The target was translation initiation factor 2 subunit beta from Candidatus Lokiarchaeota, possibly a single domain of it: MSEEEYTKLLDRAFEKIPEGFHETDRWKIPTARLEFEGKNTLIVNFKEIIENLKRDDKHFIKFILQEVGTAGGIKGNKAILKGKQKLSTIDRLIKNYCEKFVICETCLKPDTVIIKEGRSHLLVCHACGTRHPVKL

The starting binder was a nanobody, numbered sequentially along its chain: QVKLQQSGGGLVQPGGSLRLSCAASESISGILSMGWYRQAPGNQRELVATIRNDGKIHYADSVKGRFTISRDNAKNTVYLQMNNLEPGDTAVYYCNLFKRVATYEYASYWGQGTQVTVSS

The two are predicted to dock like this:
Amino acid sequence: MSEEEYTKLLDRAFEKIPEGFHETDRWKIPTARLEFEGKNTLIVNFKEIIENLKRDDKHFIKFILQEVGTAGGIKGNKAILKGKQKLSTIDRLIKNYCEKFVICETCLKPDTVIIKEGRSHLLVCHACGTRHPVKL
Amino acid sequence: QVKLQQSGGGLVQPGGSLRLSCAASESISGILSMGWYRQAPGNQRELVATIRNDGKIHYADSVKGRFTISRDNAKNTVYLQMNNLEPGDTAVYYCNLFKRVATYEYASYWGQGTQVTVSS
């Protein structure tokens, strides 16, 4: 076994040992998948988006419908919007929703939930523990 | 791809002080937030302190007034000065760096951890 071959074997063994890292976590703002049904637009991955964001489906769809200026609602695991909508529009609105209702103002991480406190709602960050009032 | 190297830590008596350091392999001037977290055995990882790219700082209530987070952009390093240490501060301390890596994607990077033990 050559010295070069031995060195390459050692390098491969050490690839699995983190150096300066414990782990890396990634978060991706979910993007929509659209299909059209007659005059309507379906967000066919709506349930996945809601599960990723950990937000109330009715609150999320209400935001989207208001920002688009159209009617619609929840249809099973999908959302339906009246009219033919652009993917770029829907993806931008999802990002805007995240900036308003998901991202923590204190630490800028998305590890948040909304809880009800009496008649008010709080955005609670599980990364930093801060709590912020939100208007739904 | 960002690597974080931690240093400092160790064993101190109650009332003592330690300074933790976390050096990043790239510039920290554009990073969204940096912070220190800690985890005692059997517990969830909890926040200690954060500093945002705009300079805003937040401390956990349990360390407020005793700990100070700071950064030195020239050295790509974030620090945690820990004063008046208590046995309840015993934990592994992790530095964290949070950044945007694409238009719709963010990543957290963690240091290797540094043991802090406060014991008489």
């Amino acid at each position: 076994m050559s010295e070069e071959e031995y060195t390459k074997l050692l390098d491969r063994a050490f690839e699995k040992i983190p150096e300066g890292f414990h782990e890396t976590d990634r978060w991706k703002i979910p993007t929509a998948r659209l299909e059209f049904e007659g005059k309507n637009t379906l967000i066919v991955n709506f349930k996945e988006i809601i599960e990723n964001l950990k937000r109330d489906d009715k609150h999320f769809i209400k935001f989207i419908l208001q920002e688009v200026g159209t009617a619609g609602g929840i249809k099973g695991n999908k959302a339906i919007l009246k009219g033919k909508q652009k993917l770029s529009t829907i993806d931008r609105l999802i990002k805007n929703y995240c900036e308003k209702f998901v991202i923590c103002e204190t630490c800028l991480k998305p590890d948040t939930v909304i809880i009800k406190e009496g008649r008010s709602h709080l955005l609670v960050c599980h990364a930093c523990g801060t709590r912020h009032p939100v208007k739904l | 791809q960002v690597k974080l190297q931690q240093s400092g830590g160790g064993l101190v008596q109650p009332g003592g002080s330690l300074r933790l350091s976390c050096a990043a392999s790239e510039s920290i001037s554009g990073i969204l937030s940096m912070g220190w977290y800690r985890q005692a055995p059997g517990n969830q990882r909890e926040l200690v302190a954060t500093i945002r790219n705009d300079g805003k700082i937040h401390y956990a209530d349990s360390v407020k007034g005793r700990f100070t987070i700071s950064r030195d952009n020239a050295k790509n390093t974030v620090y945690l000065q820990m004063n008046n240490l208590e046995p309840g501060d015993t934990a592994v301390y992790y530095c964290n760096l949070f950044k945007r890596v694409a238009t719709y994607e963010y990543a957290s990077y963690w240091g290797q951890g540094t043991q802090v033990t406060v014991s008489s």

The nanobody's CDR3 paired backbone to backbone with target D25, W27 and I29, along a strand running toward the helix bearing target K95. CDR1, CDR2, the framework and the base of CDR3 met the target loop from E105 to P110. All structures and binding effects described here were inferred by computation, not observed. Each mutant was built from, and compared with, the best design so far, called the incumbent.

## Mutant 1

Y106→E + Y109→D replaced CDR3 aromatics that lay against target W27 and I29, and target T24, respectively. With these swaps, the binder was predicted to hold the target far less firmly. No reliable pose emerged. Carboxylates probably made poor substitutes for rings that had covered uncharged surface.

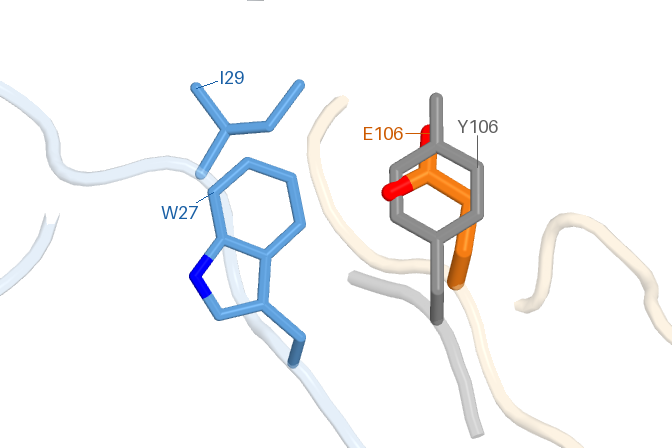
Y106→E beside target W27 and I29, with the old side chain gray, the new one orange and target residues blue. Here and below, any dashes link polar atoms that lie close in one sampled model; the text goes by what most predictions agree on, which may be fewer bonds.

## Mutant 2

T103→E + S108→D changed a CDR3 threonine grazing target K95 and a serine whose backbone bonded to target D25. Predicted binding improved, and this mutant became the incumbent. Binder E103 remained marginal, while D108 kept the backbone bond and formed a salt bridge with target K109, despite nearby target D111. That bridge was the likeliest benefit, though neither swap was tested alone.

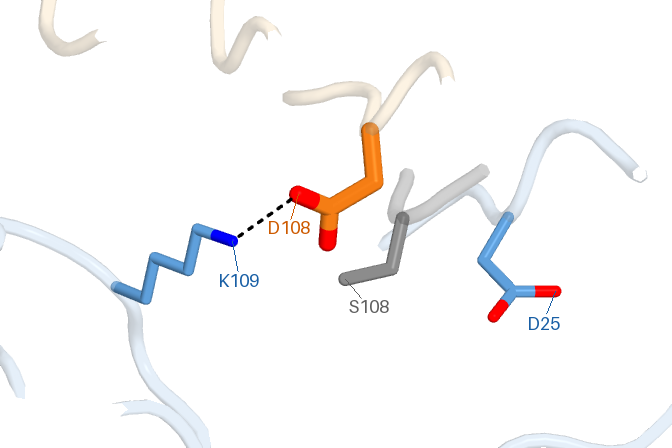
S108→D with target D25 and K109.

## Mutant 3

N53→L + F98→Y altered a CDR2 residue brushing target L108 and a CDR3 ring resting on target L108, K109 and P110. Binding was predicted to worsen. Binder L53 found no steady partner, and Y98 lost target P110, suggesting that the added hydroxyl fitted this loop poorly.

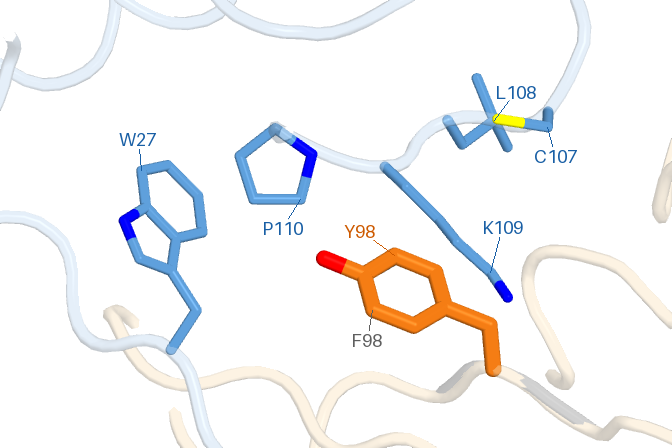
F98→Y with target L108, K109 and P110, the old binder overlaid on the new pose.

## Mutant 4

F98→Y + E103→W revisited that ring and enlarged the residue at the edge of target K95. The modelled binder held the target less firmly. Binder W103 lay against target K95 and Y98 bonded to the backbone of target L108, but the pose shifted, losing the P110 contact and the bond from binder S33 to target C107. Tyrosine's repeated loss of P110 pointed to a preference for phenylalanine.

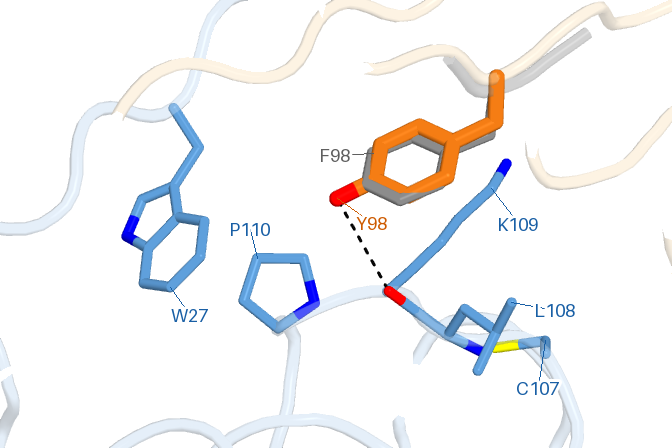
F98→Y beside target C107, L108, K109 and P110.

## Mutant 5

Y106→H + Y109→N replaced the rings covering target W27 and I29, and target T24. The prediction was for weaker binding than the incumbent's. Binder H106 kept W27 but lost I29, and N109 only skimmed T24. The smaller, more polar side chains probably buried less surface, which new contacts from binder L32 and R52 did not offset.

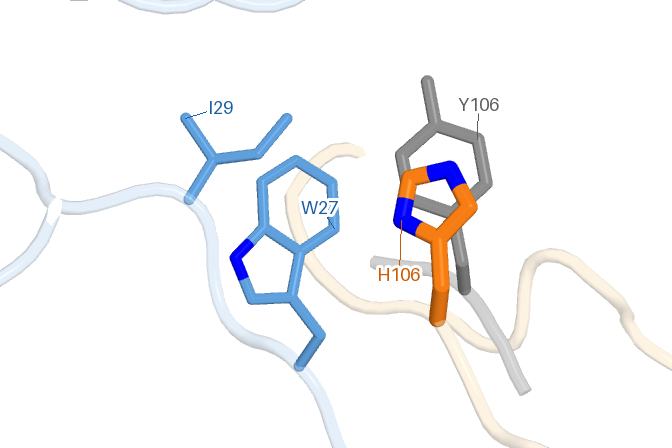
Y106→H with target W27 and I29.

## Mutant 6

E103→N + Y109→V removed a charge near target K95 and the ring on target T24. Computed binding worsened. Binder N103 was as peripheral as the glutamate, while V109 scarcely reached T24. Lost ring contact was a plausible cause, though the lost charge may also have mattered.

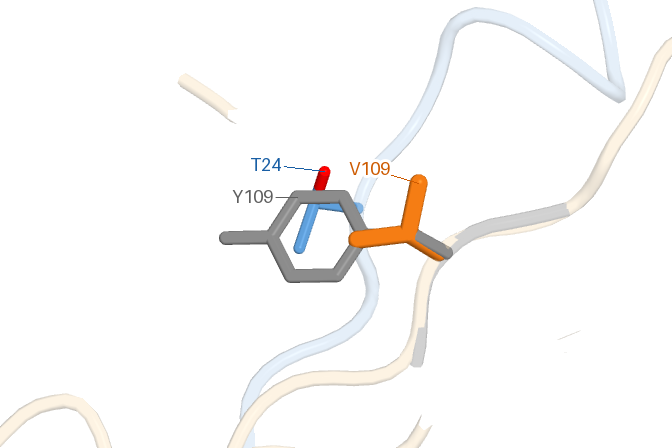
Y109→V with target T24, the old binder overlaid on the new pose.

## Mutant 7

Y104→K + D108→R changed a CDR3 tyrosine lying across target I29, T31, D91 and K95, and the aspartate paired with target K109. The binder was predicted to grip far less firmly. Binder K104 formed a salt bridge with D91 but gave up T31 and K95. Binder R108 bridged to target D25 and D111, yet pressed against the positive K109. The new ion pairs apparently could not repay the lost packing and original bridge.

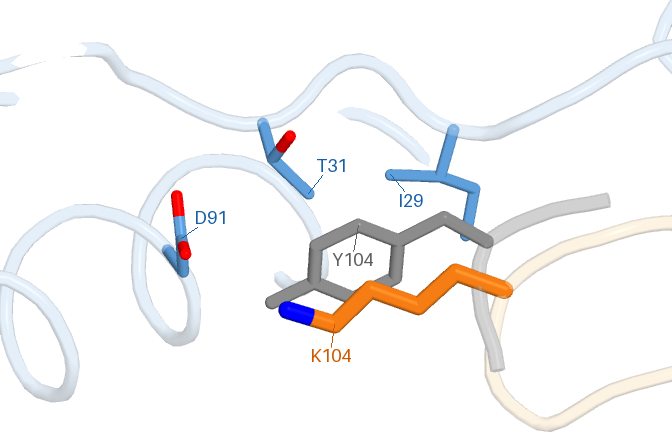
Y104→K with target I29, T31 and D91, the old binder overlaid on the new pose.

## Mutant 8

T50→S + E105→S shortened a CDR2 residue grazing target T106 and C107, and a CDR3 glutamate that formed a salt bridge with target R26 and lay against K28. Predicted binding was about unchanged, and the incumbent stayed. The pose shifted, both serines made only glancing contact, and the bridge disappeared, suggesting that it had contributed little.

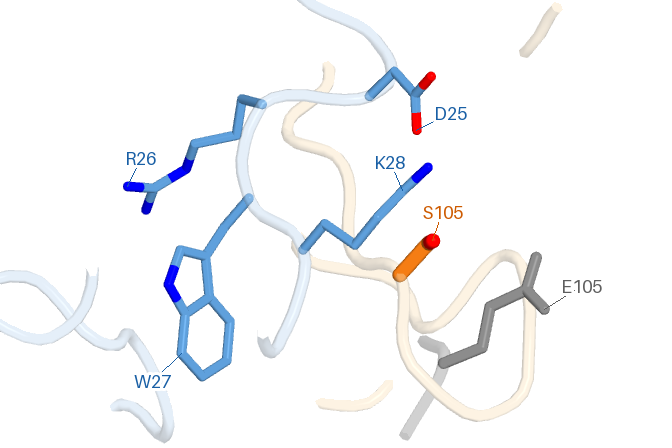
E105→S with target R26, W27 and K28.

## Mutant 9

N96→I + Y109→T replaced a CDR3 asparagine hydrogen-bonded to target K109 and the ring on target T24. Binding was predicted to worsen greatly. Binder I96 could not accept the lysine's bond, framework Y37 lost its own bond to it, and binder T109 had no steady contact. Depriving a partly enclosed charge of polar partners was probably costly.

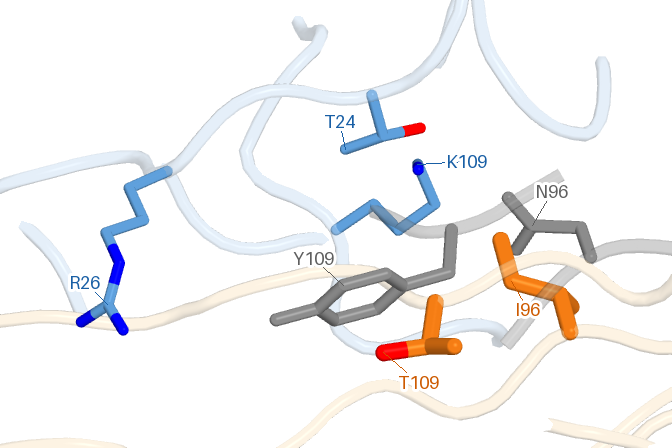
N96→I + Y109→T with target T24, R26 and K109.

## Mutant 10

E105→D + Y106→W shortened the acid paired with target R26 and enlarged the ring on target W27 and I29. The modelled hold on the target was far weaker. Both new residues kept their predecessors' partners, so the contacts did not explain the loss. The bulky indole may have strained the strand pairing.

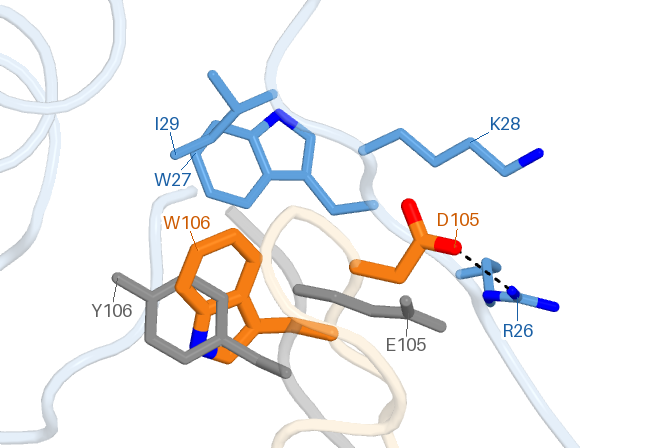
E105→D + Y106→W with target R26, W27, K28 and I29.

## Mutant 11

A102→S + Y106→F changed a CDR3 alanine with no steady target contact and removed the hydroxyl from the ring on target W27 and I29. Predicted binding improved relative to the incumbent, which this mutant replaced. Binder S102 stayed clear of the target and F106 kept the tyrosine's contacts. Binder Y104 gained a bond to the backbone of target D91, and framework Q112 met target I17. A less polar ring plausibly suited the hydrophobic patch, although the serine may have influenced the loop.

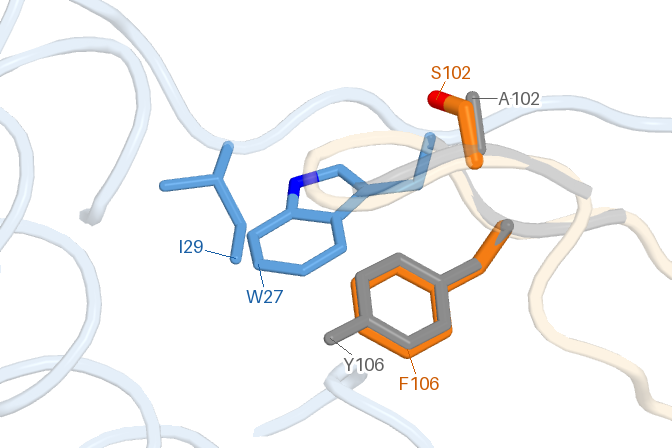
Y106→F + A102→S with target W27 and I29, the old binder overlaid on the new pose.

## Mutant 12

R52→Y + F106→Y replaced a CDR2 arginine that bonded to the backbone of target E105 and lay on L108, and restored the hydroxyl near target W27 and I29. Computed binding worsened greatly. Binder Y52 bonded to the backbone of target T106 instead, the pose shifted, and binder S33, H58 and Y104 lost contacts. Since tyrosine at binder position 106 had served in earlier incumbents, losing the arginine was the stronger suspect.

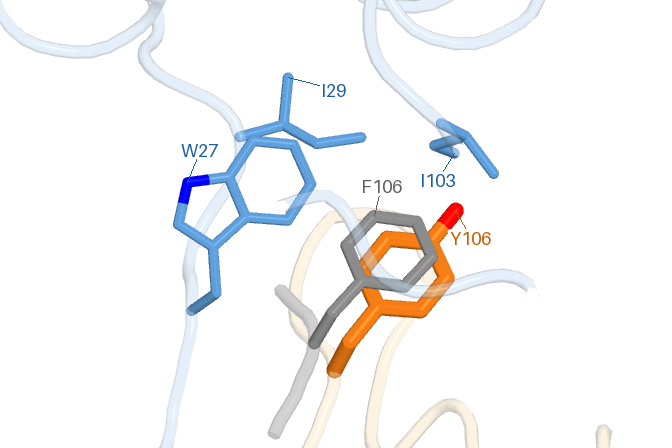
F106→Y with target W27, I29 and I103.

## Mutant 13

R52→Y + N96→K changed the binder residues bonded to the backbone of target E105 and to target K109. The binder was predicted to hold the target far less firmly, and no dependable pose was found. Besides removing the arginine again, the swaps put a lysine where target K109 had found a hydrogen-bond acceptor, probably causing repulsion.

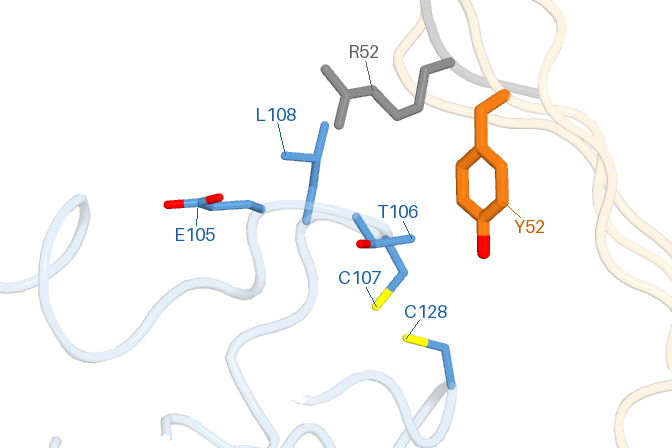
R52→Y beside the target loop from E105 to L108.

## Mutant 14

L32→F + Y104→R altered a CDR1 leucine brushing target L108 and the tyrosine spanning target I29, T31, D91 and K95. The prediction was for improved binding, making this the incumbent. Binder F32 remained marginal. Binder R104 left K95 but kept the other partners and added a bond to the backbone of target P30. Binder S33 traded its hydrogen bond for packing against target C107 and L108, F106 moved from target I29 to I103, and Y37 released target K109. Arginine's broad, hydrogen-bonding tip may have fitted where lysine's had not, though the credit could not be divided between the swaps.

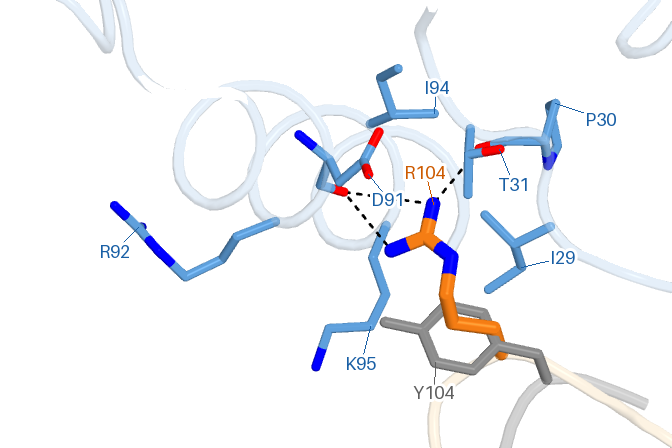
Y104→R with target I29, P30, T31 and D91.

## Mutant 15

F32→L + D108→E restored the leucine near target L108 and lengthened the acid that lay against target D25 and paired with K109. Predicted binding worsened. Binder L32 contacted target L108, but S33 lost its packing. Binder E108 kept the salt bridge while bringing its charge near target D25. Either that repulsion or the CDR1 rearrangement could have been responsible.

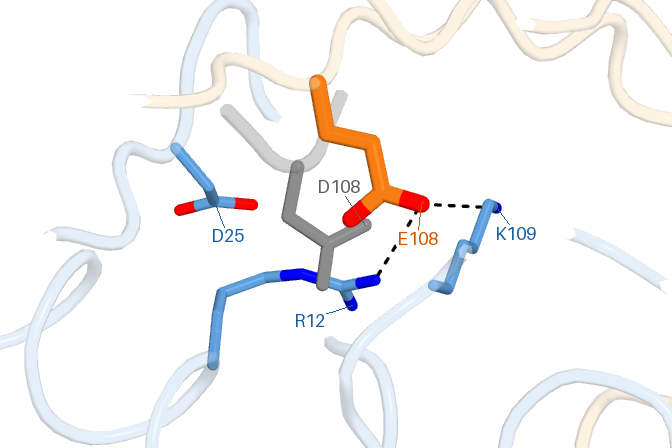
D108→E with target R12, D25 and K109.

## Mutant 16

R100→E + E105→F changed a CDR3 arginine that sat near target K95 and paired with E99, and the glutamate paired with target R26. The modelled binder held the target about as firmly, so the incumbent stayed. Both salt bridges vanished, along with the repulsion from K95, while binder F105 lay against target K28. These charges seemed dispensable, although gains and losses may have cancelled.

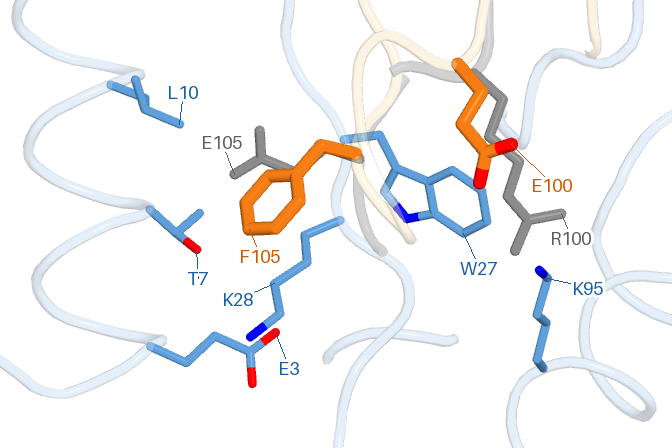
R100→E + E105→F with target W27, K28 and K95, the old binder overlaid on the new pose.

## Mutant 17

F98→L + A107→W replaced the ring on target L108, K109 and P110 and a CDR3 alanine against target R26. Predicted binding fell far below the incumbent's. Binder L98 retained only L108. Binder W107 lay on R26, while the bridge from binder E105 and the packing of S33 were lost. Leucine probably underfilled its site, and tryptophan may have crowded the strand.

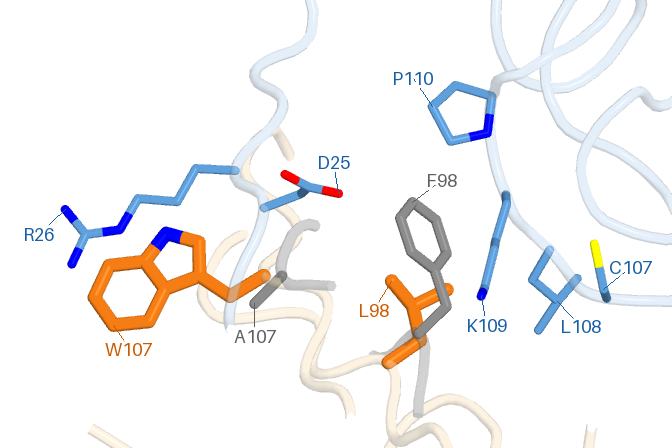
F98→L + A107→W with target R26, L108, K109 and P110.

## Mutant 18

E103→D + F106→L shortened the acid now resting on target K95 and replaced the ring against target W27 and I103. Binding was predicted to worsen greatly. Binder D103 gained a salt bridge with K95 and L106 kept the ring's partners, so the contacts offered no clear explanation. Leucine may have covered the patch less fully than a flat ring.

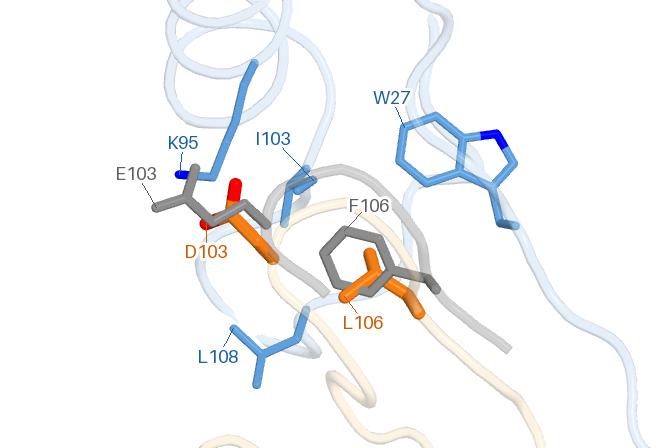
E103→D + F106→L with target W27, K95 and I103.

## The resulting design

The best design was mutant 14, which carried L32→F + A102→S + T103→E + Y104→R + Y106→F + S108→D. It had a confidently modelled interface and was predicted to bind far better than the starting nanobody.

Its sequence was: QVKLQQSGGGLVQPGGSLRLSCAASESISGIFSMGWYRQAPGNQRELVATIRNDGKIHYADSVKGRFTISRDNAKNTVYLQMNNLEPGDTAVYYCNLFKRVSEREFADYWGQGTQVTVSS

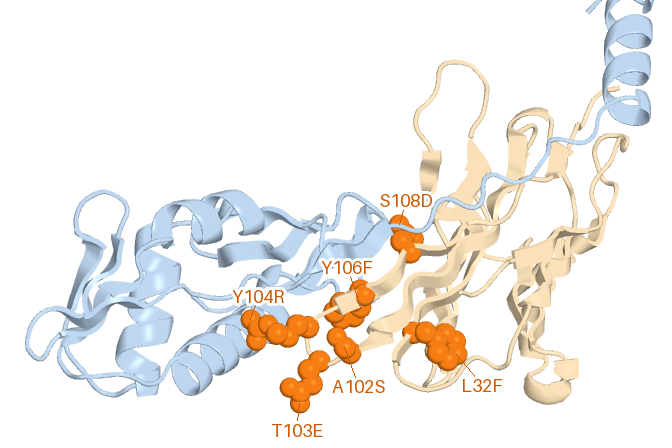
The final complex, with the target pale blue, the binder pale orange and side chains differing from the start shown as orange spheres.

## What the predictions favored

Because swaps came in pairs, preferences at individual positions remained inferences. The predictions favored a CDR3 paired with the target strand through binder positions 104, 106 and 108. Position 104 did best with arginine, reaching the backbone of target P30 and D91. Position 106 did best with phenylalanine against target W27, with tyrosine workable. Position 108 did best with aspartate, which paired with target K109, while binder N96 gave that lysine a neutral partner. The predictions also favored binder F98 over the target's L108 to P110 loop, R52 at the backbone of target E105, and Y109 on target T24. Binder positions 100 and 105 appeared more tolerant.

The changes to avoid, by these predictions, were positive or nonpolar replacements for the partners of target K109, smaller residues at binder position 109, tyrosine at 52, tyrosine or leucine at 98, and charged, more polar, aliphatic or oversized residues at 106. Extra salt bridges did not reliably improve predicted binding, and well-fitted rings and preserved hydrogen bonds appeared to matter more.